User: Which surface of the target does this 67-residue minibinder cover? The target is the bifunctional (p)ppGpp synthetase/guanosine-3',5'-bis(diphosphate) 3'-pyrophosphohydrolase from a Spirochaetales bacterium, possibly just one domain of it.

Target: MWNPDLYSDTLYFAASAHEGQFVPGKTYSYVVHLVDVCMEAMRAAILEELEDPNLAMQCALLHDTLEDTAVTYEILLDRFGRDVANGVRALSKKPELPHTRKVLEEYLRELAAQKREVRIVKLADRIVNLREPPAHWDIEKRKEYLEESRLILKFLKKTSPLLESRLNDKIYAYKRYIQE

Starting binder: QFSLGDFFSSPDAFRAVIREKLERLLANNPSDGEEKREAIEALLARDDFADALRVYRELRREFRPYS

Here is the predicted structure of the unmutated complex.
């Protein structure tokens, strides 16, 4: 069973780390994205009886701290322990590597080897992000994002029937933002 | 008020982390981000850490738009 005090402690840490950050193209806090991802991940973790719902919860709230904030792996390790720190690191892309199909597939292959609780966070994150794209994205960027979403679904098969079904539906619906 | 003290022992520790993140981000495309690198360094020099992080996030979106 998940721990609500752990949720609050983790949320307040994440909110502090993301202070002053907004959802891209929106006027509301990035915290909205974090709690949306956490809601999707926790719903799946509970309904599908994952072994460690707290790990899914914490990784969802923290999943962008290494990429978007001054938080480091060592800070996560000291504050939340190895499983959380390693999960968040696995969810984080390596910025020094080029943005190519090969690098993306290696990232997804490594992520596919993670605990189920970590893998569902990636599915949840993409489900939330496949809502209306930022207004400044052209059609080519939207198409690239959709193809990336298909690769996520492919590499993370047999992770969560619920989230895989939801992601598939979001991929289908996203085509409306690509049509001319 | 955002507090850097929640995560770091000193302003120098924060600057070091931002510089490391910036170097990793620009490793593939060092010339493409030079203006923003200079802007971030100027902000760090003035201890405008919130703005330095904001500019870093903007630069990251130019190279990695789909995090």
């Amino acid at each position: 069973m998940w721990n609500p005090d752990l949720y609050s402690d983790t949320l307040y840490f994440a909110a502090s780390a993301h202070e002053g950050q907004f959802v891209p193209g929106k006027t509301y806090s990035y915290v909205v994205h974090l709690v949306d991802v956490c809601m999707e991940a926790m719903r799946a973790a509970i309904l599908e009886e994952l072994e460690d719902p707290n790990l899914a919860m914490q990784c969802a709230l923290l999943h962008d701290t290494l990429e978007d904030t001054a938080v480091t792996y060592e800070i996560l390790l000291d504050r939340f322990g190895r499983d959380v720190a390693n999960g968040v690191r696995a969810l984080s892309k390596k910025p020094e590597l080029p943005h190519t199909r090969k690098v993306l597939e290696e990232y997804l292959r490594e992520l596919a080897a993670q605990k189920r609780e970590v893998r569902i966070v990636k599915l949840a994150d993409r489900i939330v992000n496949l809502r209306e794209p930022p207004a400044h994205w052209d059609i080519e960027k939207r198409k690239e994002y959709l193809e990336e979403s298909r690769l996520i679904l492919k590499f993370l098969k047999k992770t969560s029937p619920l989230l895989e079904s939801r992601l598939n539906d979001k991929i289908y619906a996203y085509k409306r933002y690509i049509q001319e | 008020q955002f507090s850097l003290g929640d995560f770091f022992s000193s302003p120098d520790a924060f600057r070091a982390v931002i510089r490391e993140k910036l170097e990793r981000l620009l490793a593939n495309n060092p010339s493409d981000g030079e203006e923003k690198r200079e802007a971030i360094e100027a902000l760090l020099a003035r201890d405008d850490f919130a703005d330095a992080l904001r500019v870093y996030r903007e630069l990251r979106r130019e190279f990695r738009p789909y995090s």

Advisor: It covers a largely nonpolar patch around target Phe13, Ala70, Val71 and Ile75, and a polar area with Glu19, Gln21, Glu67 and Asp68. It also reaches the target's Pro95 to His99 loop and the region around Trp137 and Tyr145. The structures and binding changes described here are computed, not measured.

User: With the starting binder as the current lead, what does Arg60→Leu do?

Advisor: Predicted affinity is about the same, so the lead stays. In the binder's third helix, Arg60 forms salt bridges with target Glu67 and Asp68 and a hydrogen bond to the Glu67 backbone. Leucine only rests against Asp68. The charge pairs may gain little over their interactions with water.

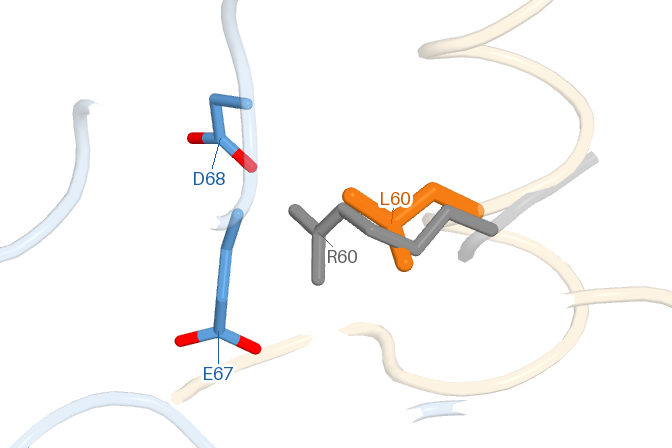
Binder Arg60→Leu beside target Glu67 and Asp68, with the old side chain gray, the new one orange and target residues blue. Dashes in these pictures mark polar contacts in a single prediction; some don't hold up in repeat predictions, and the text doesn't count them.

User: What about Arg24→Tyr?

Advisor: That mutation is expected to hurt and is dropped. Arg24, in the binder's first helix, lies against target Pro95 and Glu96, holding the latter through a salt bridge and a hydrogen bond between backbones. Tyrosine cannot be placed reliably, so the lost charge pairing is only a plausible cause.

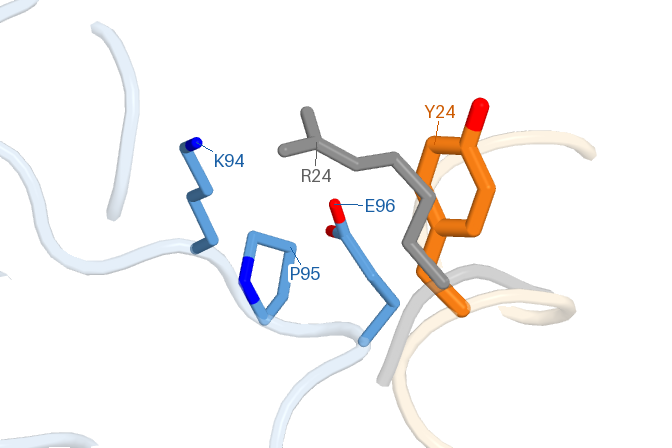
Binder Arg24→Tyr with target Lys94, Pro95 and Glu96.

User: And Leu43→His, in the second helix?

Advisor: Predicted binding is essentially unchanged, and leucine stays. Neither side chain keeps contact with the target. Elsewhere, binder Tyr66 loses touch with target Lys141 at no apparent cost.

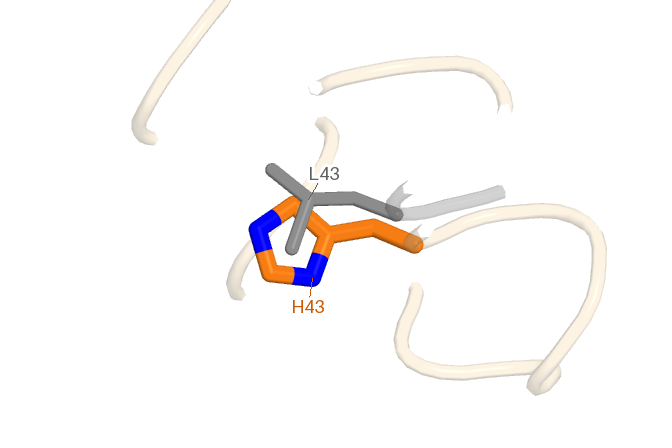
Binder Leu43→His, with no target residue near enough to draw.

User: How does a design with Phe7→Trp, Asn28→Lys and Tyr66→Leu fare?

Advisor: It is predicted to bind about as tightly as the current lead, which stands. In the binder's opening loop, tryptophan keeps target Phe13 and Val71 and trades Ile75 for Ser16 and Ala17. Lysine stays against target Pro98 but lacks asparagine's hydrogen bond to the Leu97 backbone. In the tail, leucine gives up tyrosine's contacts, including target Trp137 and Tyr145, while the backbone of binder Ser67 bonds to target Arg126. Gains and losses may cancel.

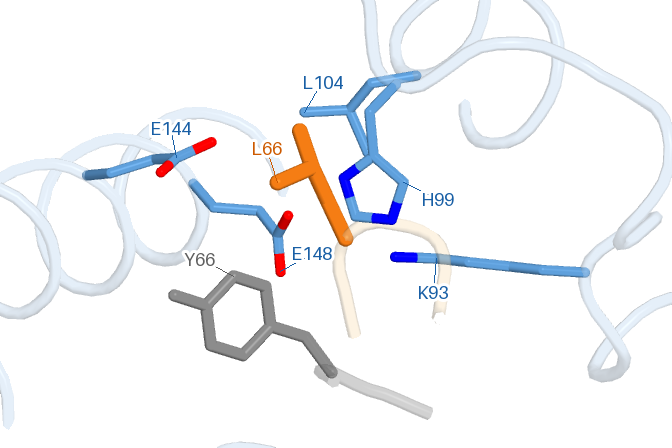
Binder Tyr66→Leu near target Lys93, His99, Leu104, Glu144 and Glu148, with the old binder laid onto the new pose.

User: What happens with Arg57→Trp?

Advisor: It is predicted to destabilize the complex, so arginine stays. From the third helix, binder Arg57 hydrogen-bonds to target Gln21 and the Asp68 backbone. Tryptophan keeps the backbone bond and lies against Gly20, Gln21 and Asp68, but loses the Gln21 bond. Binder Tyr56 and Pro65 gain contacts while Leu53 leaves target Thr69. A bulky ring seems to suit this polar site poorly.

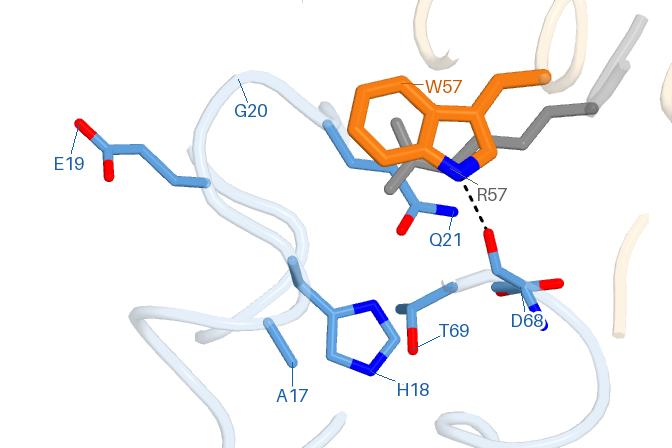
Binder Arg57→Trp with target Ala17 through Gln21, Asp68 and Thr69.

User: And Leu4→Trp?

Advisor: This design is predicted to bind more tightly and becomes the current lead. Leucine, in the opening loop, has no lasting target contact, whereas the larger tryptophan reaches target Ala70, plausibly burying more nonpolar surface. Binder Arg57 also gains a hydrogen bond to the target's Glu19 backbone, while binder Tyr66 slips off target Lys141.

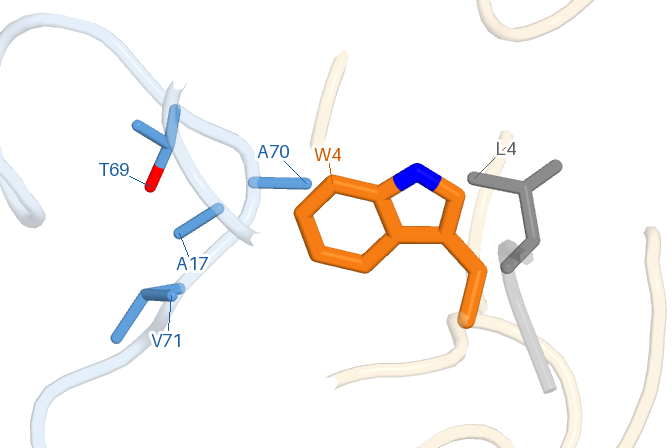
Binder Leu4→Trp with target Ala17, Thr69, Ala70 and Val71.

User: What do Glu35→Ala, Ala50→Arg and Tyr56→Phe do on top of that?

Advisor: Together they are predicted to boost binding, and all are carried forward. Arg50, in the binder's third helix, forms a salt bridge with target Glu19 where alanine had no steady contact. Phenylalanine loses tyrosine's hydrogen bond to the target's Glu67 backbone, binder Arg57 loses its bond to Glu19, and position 35 stays off the interface. The new salt bridge is an appealing explanation, but no design isolates it.

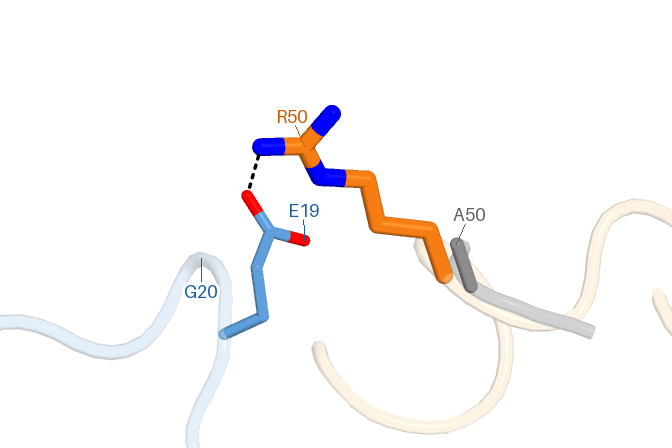
Binder Ala50→Arg with target Glu19 and Gly20.

User: How about Phe8→Asn?

Advisor: Predicted affinity is lower, so phenylalanine remains. Its ring reaches from the opening loop to target Ala70 and Ile75, while asparagine finds no stable partner. That patch probably needs hydrophobic cover that a small amide cannot give. Binder Arg50 settles against target Glu19 without making up the loss.

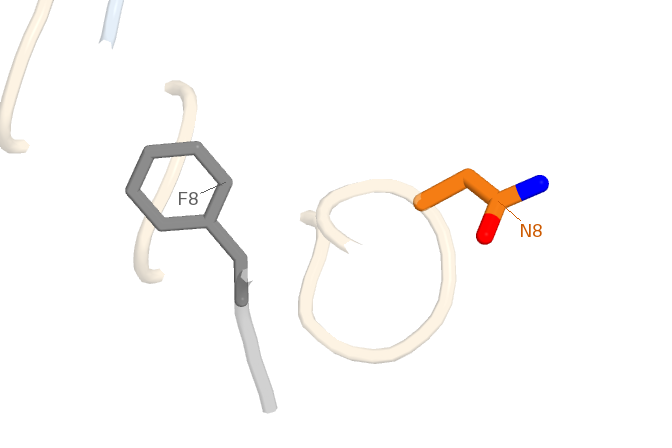
Binder Phe8→Asn, with the old binder laid onto the new pose and no target residue near enough to draw.

User: And Phe63→Met?

Advisor: It is expected to make little difference and is not kept. At the end of the third helix, binder Phe63 hydrogen-bonds through its backbone to target His99. Methionine holds no lasting contact, suggesting that this bond contributes little.

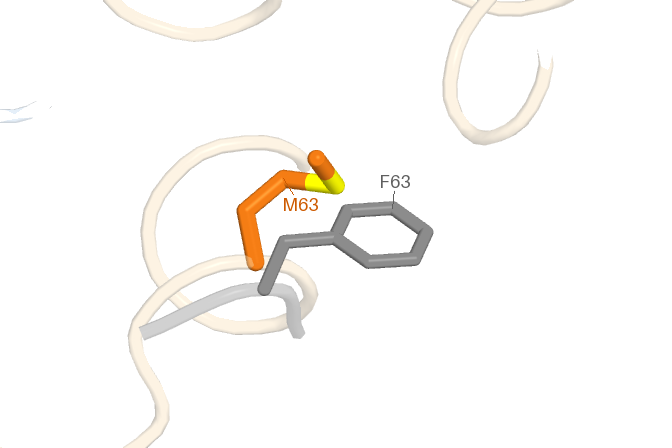
Binder Phe63→Met, with no target residue close enough to show.

User: What comes of Phe7→Asn, Arg64→Glu and Tyr66→Pro?

Advisor: The combination is predicted to diminish binding and is discarded. Asparagine keeps target Ile75 and bonds to Arg79 but loses Phe13, and binder Trp4 leaves target Ala70. Glutamate exchanges arginine's salt bridge with target Glu67 for contact with His99. Proline meets target Trp137, whereas tyrosine in this lead touches Lys141. Lost nonpolar cover or lost charge pairing could be responsible, but the effects cannot be separated.

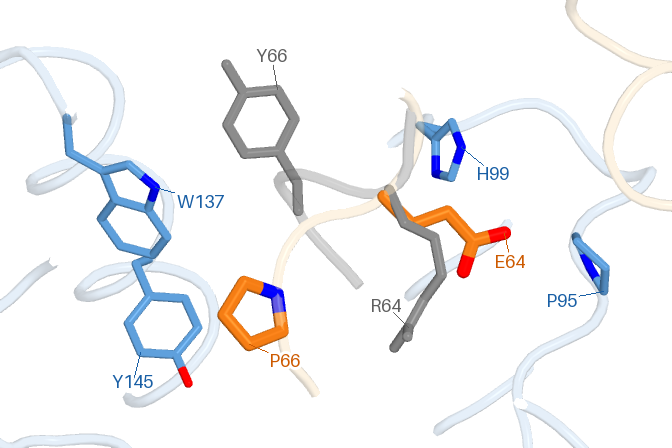
Binder Tyr66→Pro and Arg64→Glu with target Pro95, His99, Trp137 and Tyr145, the old binder laid onto the new pose.

User: What does Lys21→Ser do?

Advisor: That design is predicted to bind far more weakly, and the lead holds. From the first helix, binder Lys21 hydrogen-bonds to the backbone of target Leu66, Thr69 and Val71 and lies against Ala70. Backbone carbonyls make good partners for a charged amine. Serine is presumably too short to reach them, though its modelled position is uncertain.

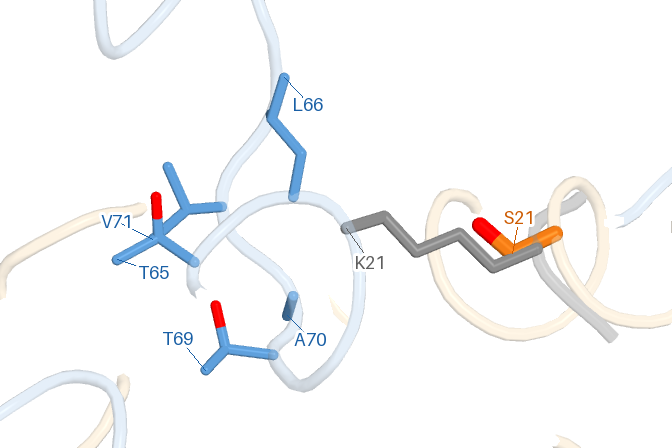
Binder Lys21→Ser with target Thr65, Leu66, Thr69, Ala70 and Val71.

User: And Phe63→Glu, Arg64→Phe and Tyr66→Gly together?

Advisor: They are predicted to stabilize the complex, and this design becomes the current lead. Binder Phe64 gives up the salt bridge to target Glu67 and lies against Lys93, Pro95 and His99, whose carbon chains and rings can suit an aromatic partner. Binder Glu63 leans on His99 in place of the earlier backbone bond, and the Gly66 backbone bonds to target Tyr145. Farther off, binder Phe7 gains target Ala17 and Val71, while binder Trp4 loses Ala70. The credit belongs to the set.

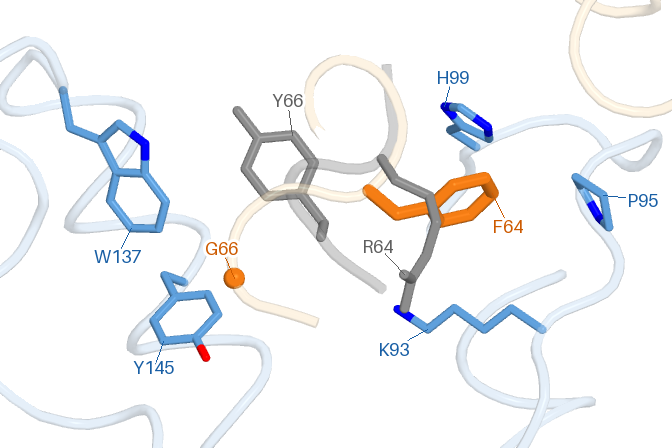
Binder Tyr66→Gly and Arg64→Phe with target Lys93, Pro95, His99, Trp137 and Tyr145, the old binder laid onto the new pose.

User: What about Ile18→Met, Arg61→Glu and Gly66→His?

Advisor: Predicted affinity stays roughly level, so none is kept. Methionine touches target Ala70 as isoleucine does. Glutamate loses arginine's salt bridge to target Asp68 and only grazes Pro24. Histidine keeps the backbone bond to target Tyr145 and nestles against it, Asn129, Pro134 and Trp137. The fuller tail contact may offset the lost salt bridge, or neither may matter much.

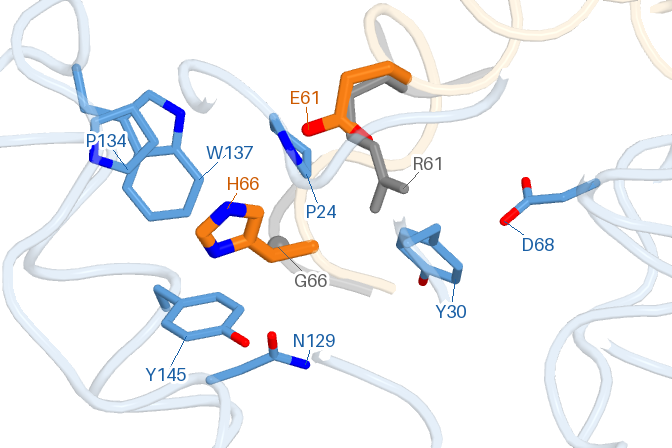
Binder Gly66→His and Arg61→Glu with target Pro24, Tyr30, Asp68, Asn129, Pro134, Trp137 and Tyr145.

User: How does Asn29→Arg fare?

Advisor: It is expected to hurt, and asparagine stays. In the loop after the first helix, asparagine has no steady target contact, and arginine merely brushes target Pro95 and His99. Elsewhere, binder Phe7 loses target Ser16, Ala17 and Val71 as binder Trp4 moves onto Ala17, Ala70 and Val71. The local contacts do not explain the result.

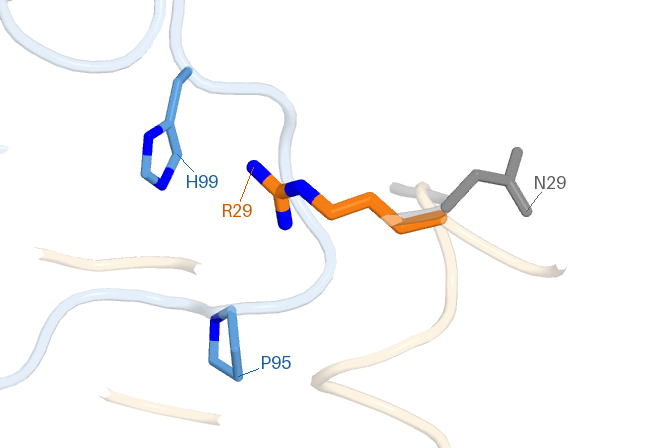
Binder Asn29→Arg with target Pro95 and His99.

User: And Ile18→Met with Ala27→Lys and Asn28→Gly?

Advisor: This design is predicted to bind more weakly and is set aside. Methionine still meets target Ala70, and lysine, like alanine, meets Glu96. Glycine, however, loses asparagine's hydrogen bonds to the target backbone at Pro95, Glu96 and Leu97, and may loosen the first helix. Binder Phe7 and Glu63 also shed contacts. Glycine is the likeliest cause, though it is not tested alone.

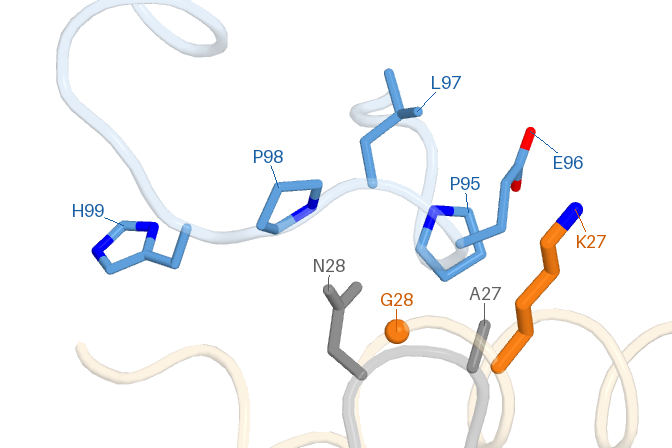
Binder Asn28→Gly and Ala27→Lys with target Pro95 through His99.

User: What happens with Lys21→Tyr?

Advisor: Predicted affinity is far lower, so lysine remains. Tyrosine has no trustworthy placement at the site where lysine bonds to the backbone of target Leu66, Thr69 and Val71. Since small serine and large tyrosine both fare badly, the site probably needs a positive charge on a long, slender chain.

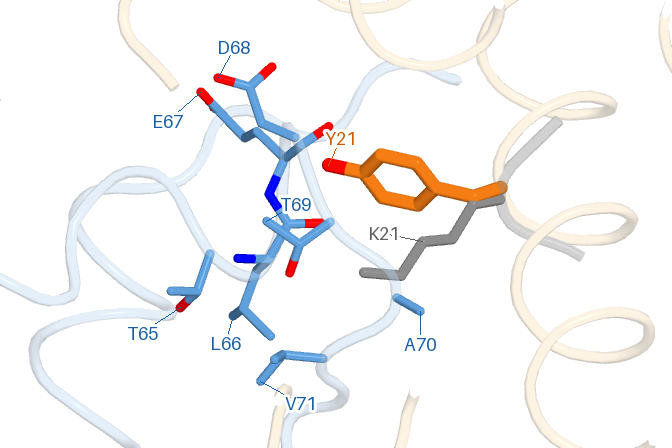
Binder Lys21→Tyr with target Thr65 through Val71, the variant laid onto the earlier design's pose.

User: How about Phe2→Asn, Asp6→Pro and Leu25→Phe?

Advisor: They are predicted to diminish binding greatly and are not adopted. The opening loop loses hydrogen bonds from the binder's Phe2 backbone to target Glu19 and from binder Asp6 to target Ser16. The new phenylalanine presses on target Pro95, which leucine only skims, while binder Arg61, Glu63 and Phe64 lose target Asp68, His99 and Lys93, respectively. Proline may distort the loop, or the ring may displace its neighbors.

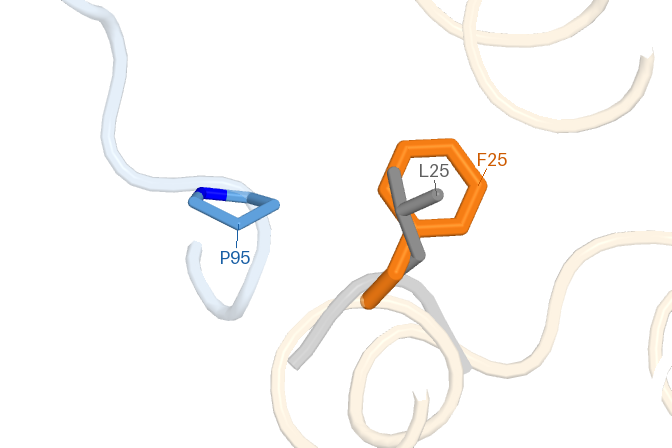
Binder Leu25→Phe with target Pro95.

User: And Arg57→Lys?

Advisor: It is predicted to destabilize the complex, leaving the lead unchanged. Arginine hydrogen-bonds to target Gln21 and the backbones of Ala17 and Asp68. Lysine bonds to the Ala17 and Glu19 backbones but only touches Gln21 and Asp68. Binder Phe7 also loses contacts, though Arg61 gains a salt bridge to target Asp64. Both lysine and tryptophan lose the Gln21 bond, suggesting that arginine's bonding geometry matters beyond its charge.

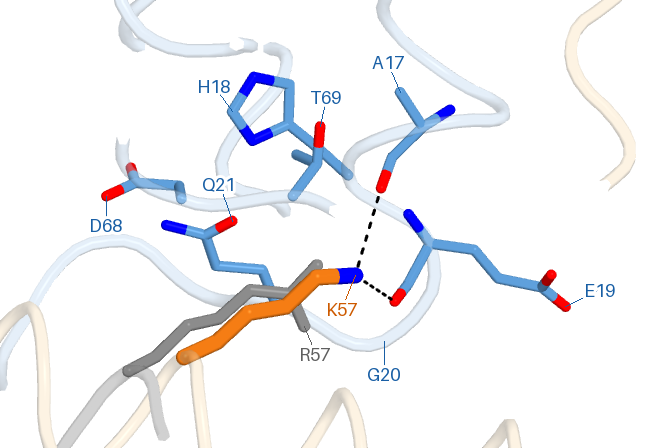
Binder Arg57→Lys with target Ala17 through Gln21, Asp68 and Thr69.

User: Which design is best overall?

Advisor: The current lead, carrying Leu4→Trp, Glu35→Ala, Ala50→Arg, Tyr56→Phe, Phe63→Glu, Arg64→Phe and Tyr66→Gly. It is predicted to bind far more tightly than the starting binder, and its interface is modelled with confidence.

Final binder: QFSWGDFFSSPDAFRAVIREKLERLLANNPSDGEAKREAIEALLARDDFRDALRVFRELRREEFPGS

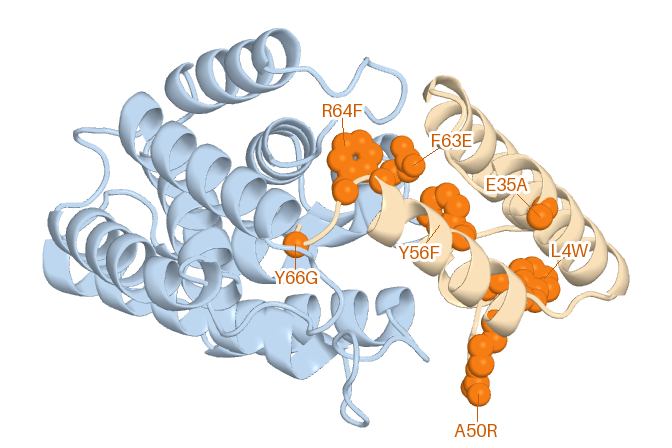
The final complex, with the target pale blue, the binder pale orange and side chains that differ from the start as orange spheres.

User: What does this target want from a binder?

Advisor: The predictions most strongly favor lysine at binder position 21, bonding to the backbone of target Leu66, Thr69 and Val71. They also favor arginine at 57 for target Gln21 and Asp68, arginine at 24 for target Glu96, and a hydrophobic ring at 8 over target Ala70 and Ile75. Tryptophan at 4 is expected to help, although its contact comes and goes.

Combined mutations give less certain support to binder Phe7 on the nonpolar patch, Asn28 and Phe64 along the target's Pro95 loop, and Arg50 opposite target Glu19. Binder positions 43, 60 and 63 tolerate the single substitutions tried.

The predictions argue against replacing binder Lys21, Arg24 or Arg57, putting a small polar residue at 8 or arginine at 29, and combining Phe2→Asn, Asp6→Pro and Leu25→Phe. They appear to reward well-placed hydrogen bonds and nonpolar cover more than bulk or charge alone.